Antibody Fv edits against a Thermaceae DUF2171 domain-containing protein

The surface covered by this antibody Fv was a largely aromatic patch of strands and loops, bordered by a few charged residues, on a DUF2171 domain-containing protein from Thermaceae. All structures and binding effects described here came from a model, and experiments might show something different.

Target sequence: MHWQTIDQYEDFQLGTEIVWLSSDGVLRGSISEMAQSPEGTVFWLSCAPFWVKPEAVRHAAAHWKASSFSQPPTHP

Starting Fv: VH: EVQLQQSGPELVKPGASVKISCKASGYTSTEDTMNWVKQSHGKNLEWIGLIQASLDYARYNQKFKGKATLTVDKSSRTAYMELLSLTSEDSAVYYCARTQYGKVGMDVWGAGTTVTVSS VL: DIQMTQTTSSLSASLGDRVTISCRASQDIENNLHWYQQKPDGTVNLLIFYTSNLHSGVPSRFSGSGSGTDYSLTISNLEQEDIATYFCQQDYGTGATFGGGTKLEIK

Backbone model:
């Protein structure tokens, strides 16, 4: 499987401020790297210790303020 | 319970390569991340990199690019690390450690594999 | 690379004591800081994740705190089984780095 780095995906780019919808809560960070293959696209986020799929990511400015997220960030 | 079983100790000569394994058992997901960590002289821990089996995609600490190669066999739930062009600097204990997808922290560690490089 | 410093390499304390182990990052790591315990036999356990969250099964006498560049692990009511080396680890940005470890001994 050949993964190639990219610098833009949809309306995300390197440096975009985001929130990551982790299973332990919502963490804020930025996109430091993006990669793509025939299998899909992944992001390396400053706040996640692994490659994350775009579906788990939202723009921090738009989605954090505009959404009524169900809970504040929590860590069990 | 999740356990990581690492292959046994290796005694190798300078210039050779070695491939060590880490087999997961118990309730695991291919979305989980397998990390590899080097411990020199029972002290310093260095993160080598990680691999996510569902992606078949590794990420390396820049220091270990060209030294380590991370692979995974999803069907056997086994992760591998190959170390190339061994020198005495590579003598260490090597751990595999799992991070559960969607969480943080390496919550399950293997017992370590001792690699000794000697002439 | 983000460097993690544990300036105290070894620490000696008595049973029942309260000890604090410090960890400093070379830049703000936004609470992306975890603590591990390595027993003398080499066994490694996650204690604290994301600065202050206690990992499942870890005794409540362990706690973590900090922000920015400065973080600490506190062990209250020290017990014999707490003899170990304690490592901090960051995973902010491009990868992970560990501190040099603090070896805890019981006098």
């Amino acid at each position: 499987m050949h993964w190639q780095t990219i610098d833009q995906y949809e309306d995300f780019q390197l440096g975009t401020e985001i929130v990551w919808l982790s299973s332990d809560g919502v963490l804020r960070g930025s996109i430091s790297e993006m990669a793509q293959s025939p299998e899909g696209t992944v992001f390396w986020l400053s706040c996640a210790p692994f490659w994350v799929k775009p579906e788990a990511v939202r723009h921090a400015a738009a989605h954090w303020k505009a959404s009524s997220f169900s809970q504040p960030p929590t860590h069990p | 319970e999740v356990q990581l079983q690492q292959s046994g100790p290796e005694l190798v000569k300078p210039g050779a390569s070695v491939k060590i394994s880490c087999k997961a058992s118990g309730y695991t997901s291919t979305e989980d991340t397998m990390n590899w960590v080097k411990q020199s002289h029972g002290k310093n821990l260095e993160w080598i990199g990680l691999i996510q089996a569902s992606l078949d995609y590794a990420r390396y600490n820049q220091k270990f690019k060209g030294k380590a190669t991370l692979t995974v066999d999803k069907s056997s739930r086994t992760a591998y690390m190959e170390l190339l062009s061994l020198t005495s600097e590579d003598s260490a204990v090597y751990y595999c450690a799992r991070t559960q997808y969607g969480k943080v922290g390496m919550d399950v560690w293997g017992a370590g594999t001792t690699v000794t490089v000697s002439s | 690379d983000i460097q993690m410093t544990q300036t105290t390499s070894s620490l000696s304390a008595s049973l029942g004591d309260r000890v604090t182990i410090s960890c400093r990052a070379s830049q703000d790591i936004e609470n992306n800081l975890h603590w591990y315990q390595q027993k003398p036999d080499g066994t490694v356990n996650l204690l604290i994740f994301y600065t202050s969250n206690l990992h499942s099964g870890v005794p409540s006498r362990f706690s973590g705190s900090g922000s920015g560049t400065d973080y600490s692990l506190t062990i209250s009511n020290l017990e014999q089984e707490d003899i170990a080396t304690y490592f901090c680890q960051q995973d902010y940005g491009t990868g992970a780095t560990f501190g040099g470890g603090t070896k805890l001994e019981i006098k």

Antibody residues are marked HC (heavy chain) or LC (light chain), and residues without either mark belong to the target. Numbering is sequential along each chain and follows no antibody scheme.

In the starting model, HC CDR-H2 lay across target W3, V42, W44 and W51, while side chains from all three heavy-chain CDRs surrounded target F50. CDR-H3 also reached target W20, S23, D24 and P49, and the light chain met target L27 and the stretch from W44 to P49. Each mutant was made from the current lead and compared with it, beginning with the starting Fv.

Mutant 1. HC Q52I, in CDR-H2, was predicted to be harmful. The glutamine had rested against target F50 and W51 and formed a hydrogen bond with the W51 backbone. Isoleucine might seem suited to aromatic neighbours, but it cannot make that bond and it branches close to the main chain. The mutant could not be placed reliably on the target, so the lost bond was only a plausible cause. The edit was dropped.

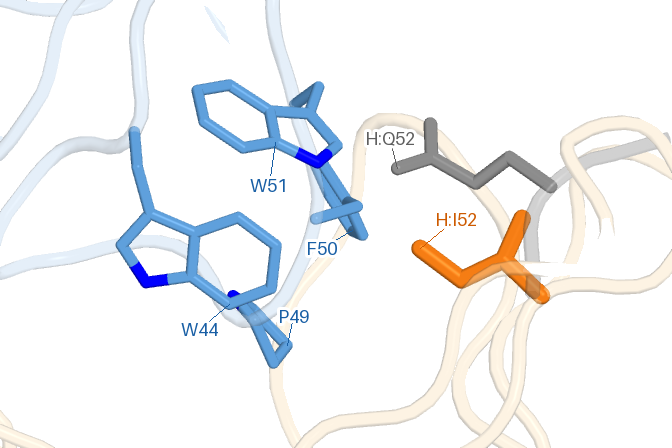
HC Q52I near target W44, P49, F50 and W51, with the old side chain in gray, the new one in orange and target residues in blue. These views use one predicted model apiece and draw its polar contacts as dashes; the description keeps to bonds found in a majority of the models.

Mutant 2. With HC T30D, in CDR-H1, predicted binding stayed about the same. Neither threonine nor aspartate kept up any contact with the target, so the added negative charge apparently had nothing to attract or repel. The starting Fv remained the current lead.

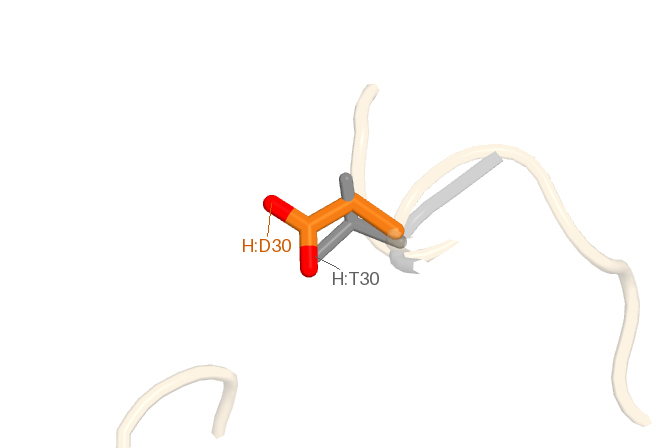
HC T30D, with no target residue near enough to be drawn.

Mutant 3. HC E31D in CDR-H1 and LC N53Q in CDR-L2 together left predicted affinity essentially unchanged. HC E31 had only grazed target K53, and the shorter aspartate made no lasting contact in this model. LC position 53 did not engage the target as either amide. Both swaps preserved the chemistry of residues at the fringe of the site, and neither was kept.

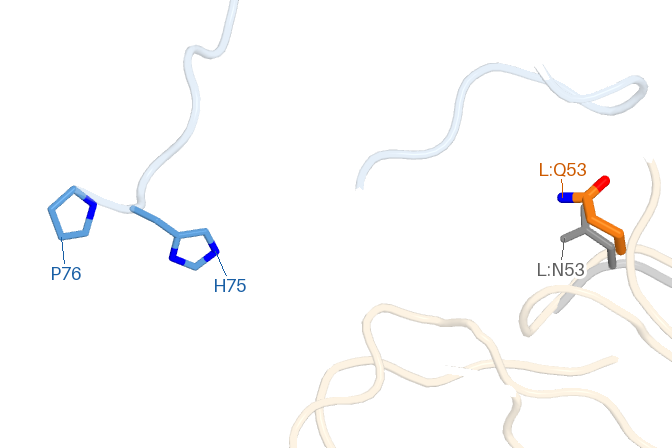
LC N53Q, shown with target H75 and P76.

Mutant 4. LC Y50K, in CDR-L2, was predicted to be harmless, though it brought no gain. The tyrosine ring had leaned against target L27, which the flexible, charged lysine only brushed. Elsewhere, HC T99 lost contact with target F50, and HC G102 lost its backbone-to-backbone hydrogen bond with target S23. The contacts did not explain why these losses cost so little. Tyrosine was retained.

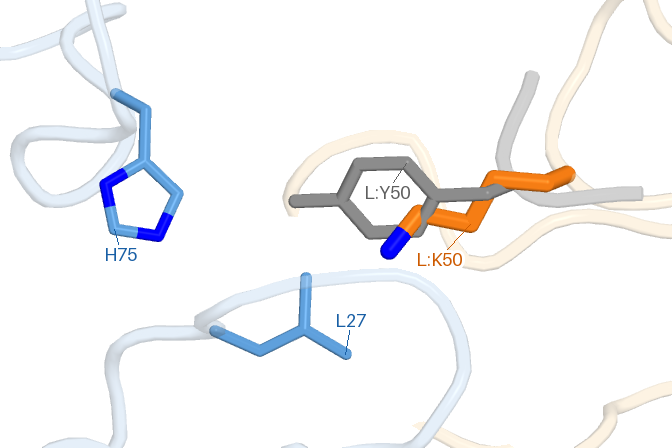
LC Y50K beside target L27 and H75.

Mutant 5. The modelled interaction got weaker when HC L55M in CDR-H2 was combined with LC F49I in the framework. HC L55 had nestled among target W3, V42 and W51, with its backbone hydrogen-bonded to W3, whereas LC F49 had made only glancing contact with target D24. Both replacements were hydrophobic like the originals but differently shaped. No trustworthy pose emerged, and the loss could not be assigned to either edit. Both were discarded.

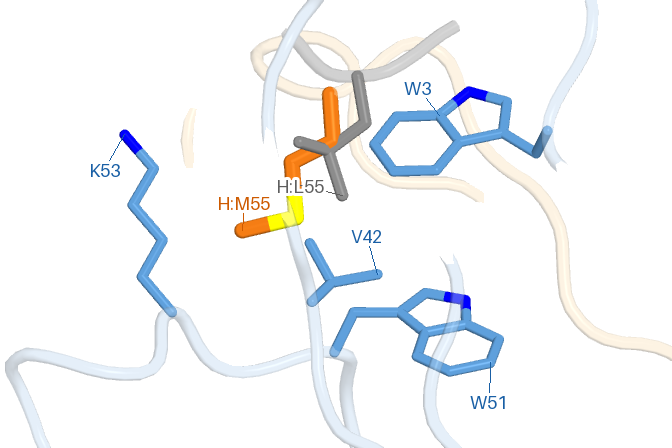
HC L55M among target W3, V42, W51 and K53.

Mutant 6. LC N32I, in CDR-L1, was predicted to be helpful. The asparagine had hardly reached target C47, but isoleucine settled against it. A cysteine side chain is fairly nonpolar, so a hydrocarbon neighbour probably suited it better than an amide that prefers water or hydrogen-bond partners. This mutant became the current lead.

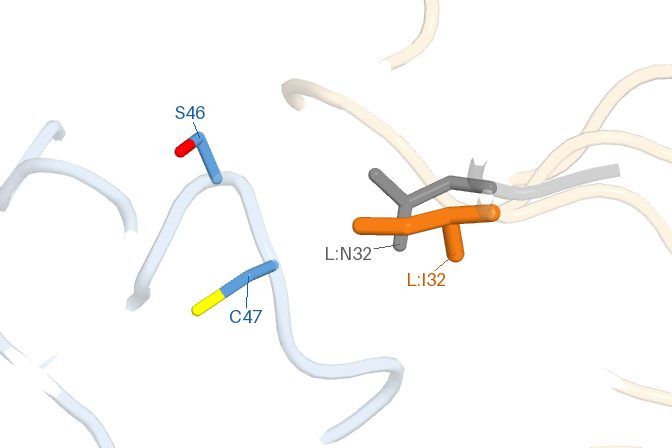
LC N32I next to target S46 and C47.

Mutant 7. Predicted affinity fell sharply with HC R59W in CDR-H2 plus HC K103Y in CDR-H3. The arginine had formed a salt bridge with target E33 and lain against W44, and the lysine had contacted target D24. The pair of edits replaced flexible positive side chains with bulky rings opposite acidic residues. Lost charge pairing was a reasonable suspect, but the model found no dependable binding arrangement and the edits were not separated. Neither was carried forward.

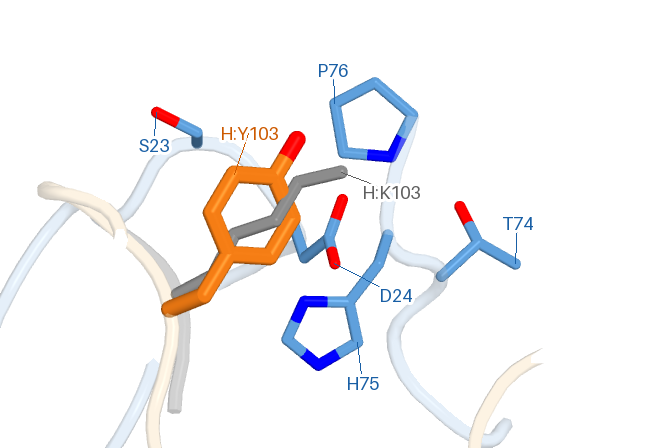
HC K103Y with target S23, D24, T74, H75 and P76.

Mutant 8. The framework edit LC F49L ranked lower than the current lead. Neither side chain had a persistent target contact in this comparison, so the interface offered no explanation. The phenylalanine may have helped support neighbouring antibody loops, and it stayed in place. The result also raised the possibility that LC F49I had contributed to the decline in mutant 5.

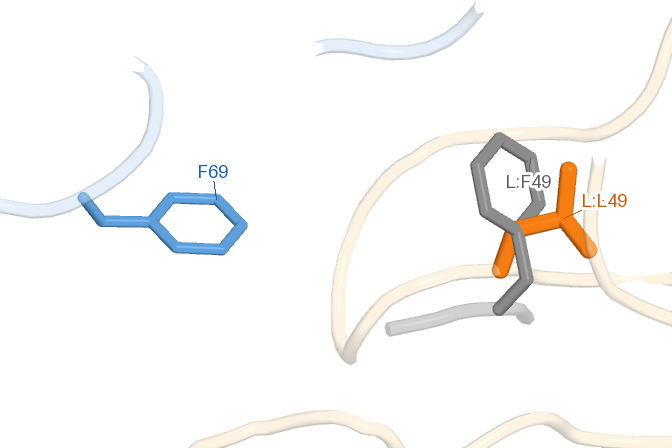
LC F49L, shown with target F69.

Mutant 9. Predicted binding was stronger with HC E31D in CDR-H1 and LC Y92V in CDR-L3. In the current lead, HC E31 now formed a salt bridge with target K53, and aspartate preserved it. LC Y92 had pressed against target S46, which the smaller valine only skimmed, and HC Q52 lost its contact with target F50. These changes gave no clear reason for the gain. HC E31D had been part of the neutral mutant 3, but with a different partner and background, so neither edit could be credited alone. Both entered the current lead.

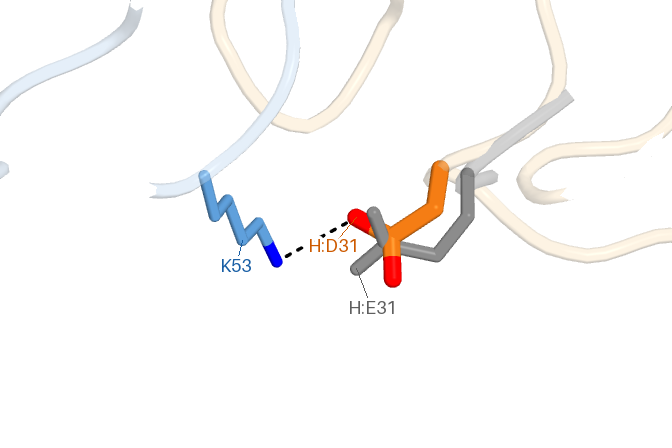
HC E31D and target K53.

Mutant 10. HC Q100E, in CDR-H3, made no appreciable difference to the modelled interaction. Glutamine and glutamate are nearly the same shape, and each made only marginal contact with target F50. The new charge presumably stayed in solvent. The edit was not adopted.

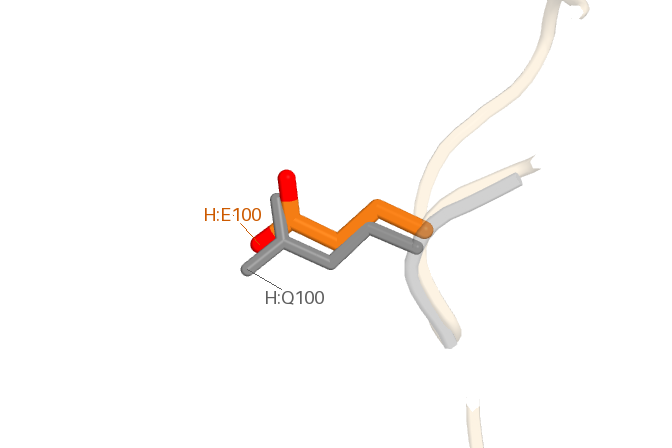
HC Q100E, with no target residue within drawing range.

Mutant 11. Predicted affinity fell with HC T99V, in CDR-H3. Valine kept the threonine's contact with target F50 and added one with P49, but the salt bridge between HC D31 and target K53 disappeared. Exchanging a hydroxyl for a methyl may have disturbed how the heavy-chain loops sat together, outweighing the extra hydrophobic contact. Threonine was kept.

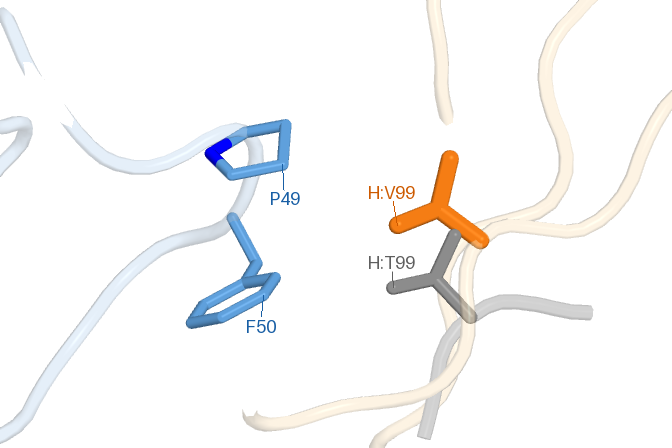
HC T99V against target P49 and F50.

Mutant 12. HC T33L, in CDR-H1, was predicted to be very harmful. Leucine still touched target F50, as threonine had, but the surrounding interface loosened. HC D31 lost its salt bridge with target K53, HC Q52 came away from target W51, and HC Y57 came away from target V42. The larger side chain probably crowded F50 and held nearby antibody residues off the surface. The current lead was unchanged.

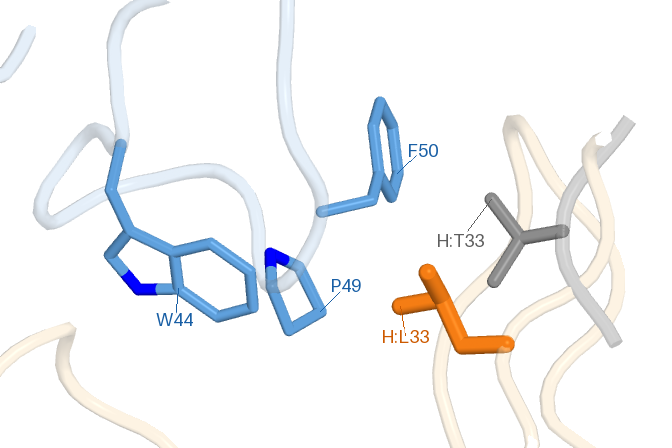
HC T33L near target W44, P49 and F50.

Mutant 13. Combining HC L55M in CDR-H2 with LC F49W in the framework made predicted binding much weaker. Methionine retained the backbone hydrogen bond to target W3 and the contacts with W3, V42 and W51, and it also reached K53. Tryptophan sat more fully against target D24 than phenylalanine had. The contacts therefore did not account for the decline. As in mutant 5, HC L55M came with an edit at LC position 49, which left its own effect unknown. Both edits were dropped.

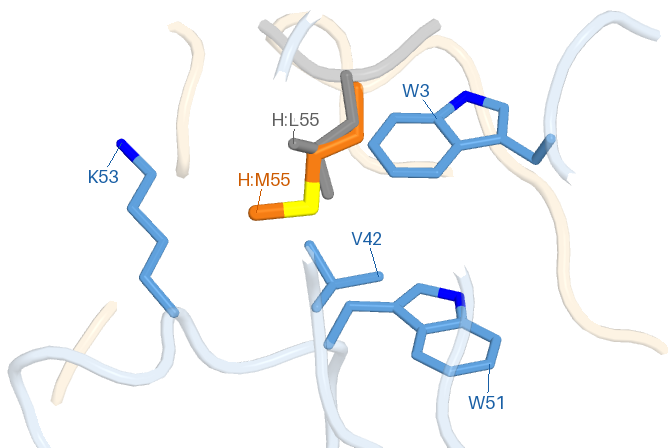
HC L55M with target W3, V42, W51 and K53 around it.

Mutant 14. HC R59S, in CDR-H2, ranked far lower. Serine could not replace the arginine's salt bridge with target E33 and scarcely reached W44. The Fv shifted on the target, and HC L50 lost contact with target W44, HC L55 lost its backbone hydrogen bond to target W3, and HC Y57 lost contact with target A35. Arginine appeared to anchor this part of the interface through both charge and length, a reading that also fitted mutant 7. It was retained.

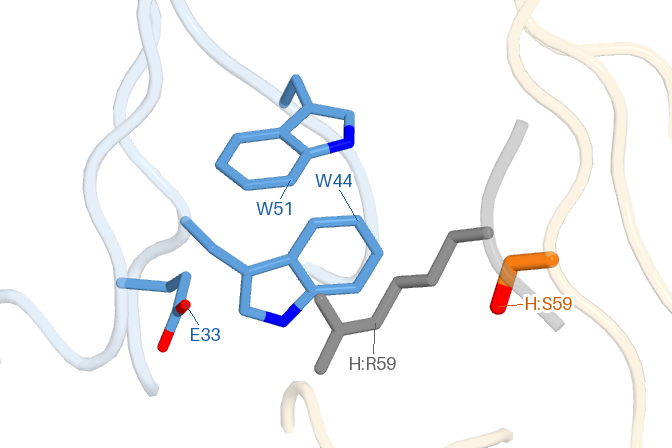
HC R59S facing target E33, W44 and W51.

Mutant 15. The modelled interaction got much stronger with HC T33A, in CDR-H1. Alanine contacted target F50 just as threonine had, so a new partner was not the explanation. Taken with mutant 12, the result suggested a tight space in which leucine was too large and a lone methyl let the F50 ring seat more comfortably. This mutant became the current lead.

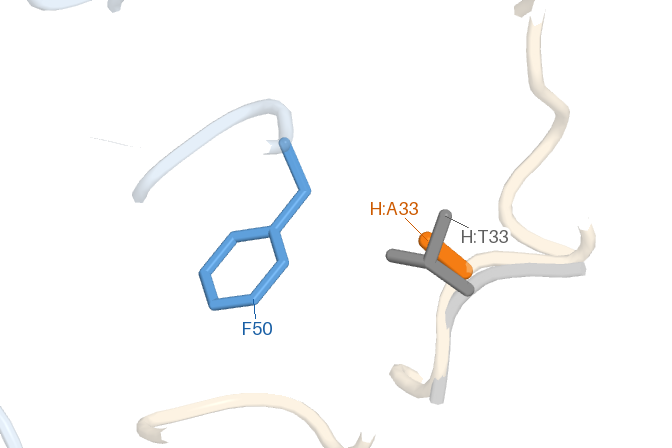
HC T33A beside target F50.

Mutant 16. For HC Y101F, in CDR-H3, predicted binding was weaker. The ring stayed against target F50, but removing the hydroxyl eliminated a hydrogen bond to the backbone of target K53. The salt bridge from HC D31 to K53 went too. The hydroxyl probably helped hold that part of the target loop against the antibody, and tyrosine was kept.

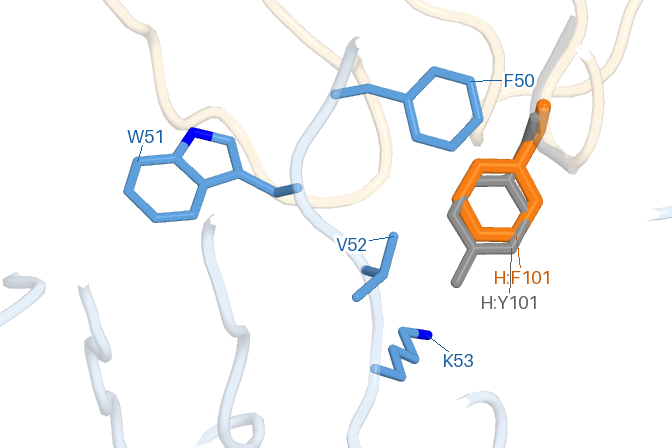
HC Y101F alongside target F50, W51, V52 and K53.

Mutant 17. LC F49Y in the framework and LC N53D in CDR-L2 ranked about level with the current lead. Tyrosine grazed target D24 as phenylalanine had, while aspartate gave up the asparagine's faint contact with target T74. Of the replacements tried at LC position 49, tyrosine was closest in shape to the original, which may be why this pair was tolerated. Neither edit was taken forward.

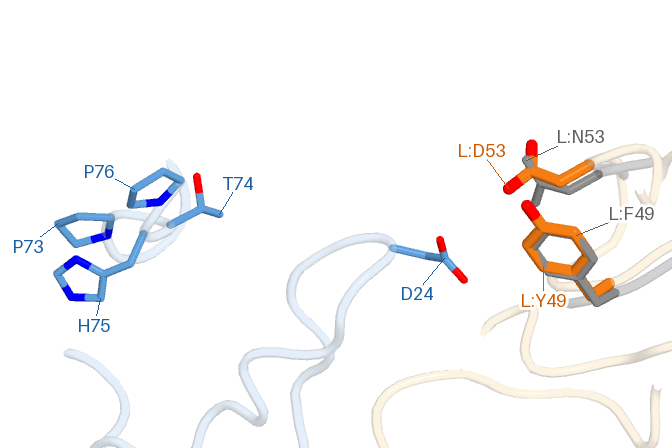
LC F49Y and LC N53D with target D24, P73, T74, H75 and P76.

Mutant 18. Predicted affinity fell steeply with HC D31E in CDR-H1 and HC Q52A in CDR-H2. The restored glutamate kept the salt bridge with target K53. Alanine still touched target W51 but could not hydrogen-bond to its backbone, and HC R59 lost contact with W51. Other contacts appeared without making up the difference: HC Y57 hydrogen-bonded to target E33, HC T99 met target P49, and HC Y101 met target V52. Loss of the glutamine's bond would agree with mutant 1, although this pair did not isolate it. Both edits were rejected.

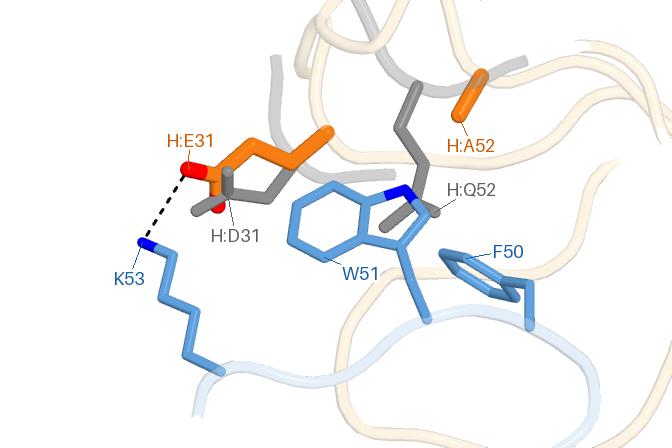
HC D31E and HC Q52A near target F50, W51 and K53.

The best design overall was mutant 15, which carried HC E31D, HC T33A, LC N32I and LC Y92V. Its predicted binding was much stronger than that of the starting Fv, and its interface was modelled with confidence.

Final Fv: VH: EVQLQQSGPELVKPGASVKISCKASGYTSTDDAMNWVKQSHGKNLEWIGLIQASLDYARYNQKFKGKATLTVDKSSRTAYMELLSLTSEDSAVYYCARTQYGKVGMDVWGAGTTVTVSS VL: DIQMTQTTSSLSASLGDRVTISCRASQDIENILHWYQQKPDGTVNLLIFYTSNLHSGVPSRFSGSGSGTDYSLTISNLEQEDIATYFCQQDVGTGATFGGGTKLEIK

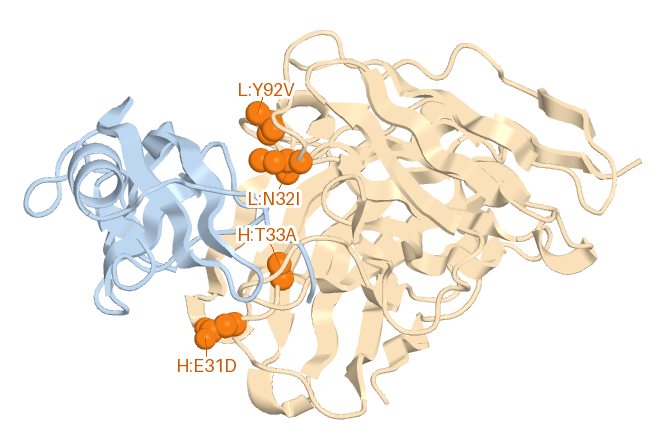
The whole final complex, with the target in pale blue, the Fv in pale orange and the side chains that differ from the start as orange spheres.

Against this target, the predictions favored a close fit around the aromatic patch, held by specific polar contacts. Target F50 was best served by a small side chain at HC position 33, with HC L50, T99 and Y101 around it. The neighbouring target backbone called for hydrogen-bonding side chains, glutamine at HC position 52 for W51 and tyrosine at HC position 101 for K53. HC R59 supplied a long, positive side chain for target E33 and W44, and a nonpolar residue at LC position 32 suited target C47.

The favored design also kept HC L55 and Y57 against target W3, V42 and W51, an acid at HC position 31 opposite target K53, and HC K103 opposite target D24, though none was tested alone. The untested HC V104 covered target W20 and P49, and HC G102 and LC G93 made backbone hydrogen bonds with target S23 and S46, respectively.

The predictions argued against adding bulk at HC position 33, removing the polar groups of HC Q52, T99 or Y101, replacing HC R59, or departing from a phenylalanine-like ring at LC position 49. Polar swaps at the fringe gained nothing, and extra contacts alone were a poor guide to stronger predicted binding.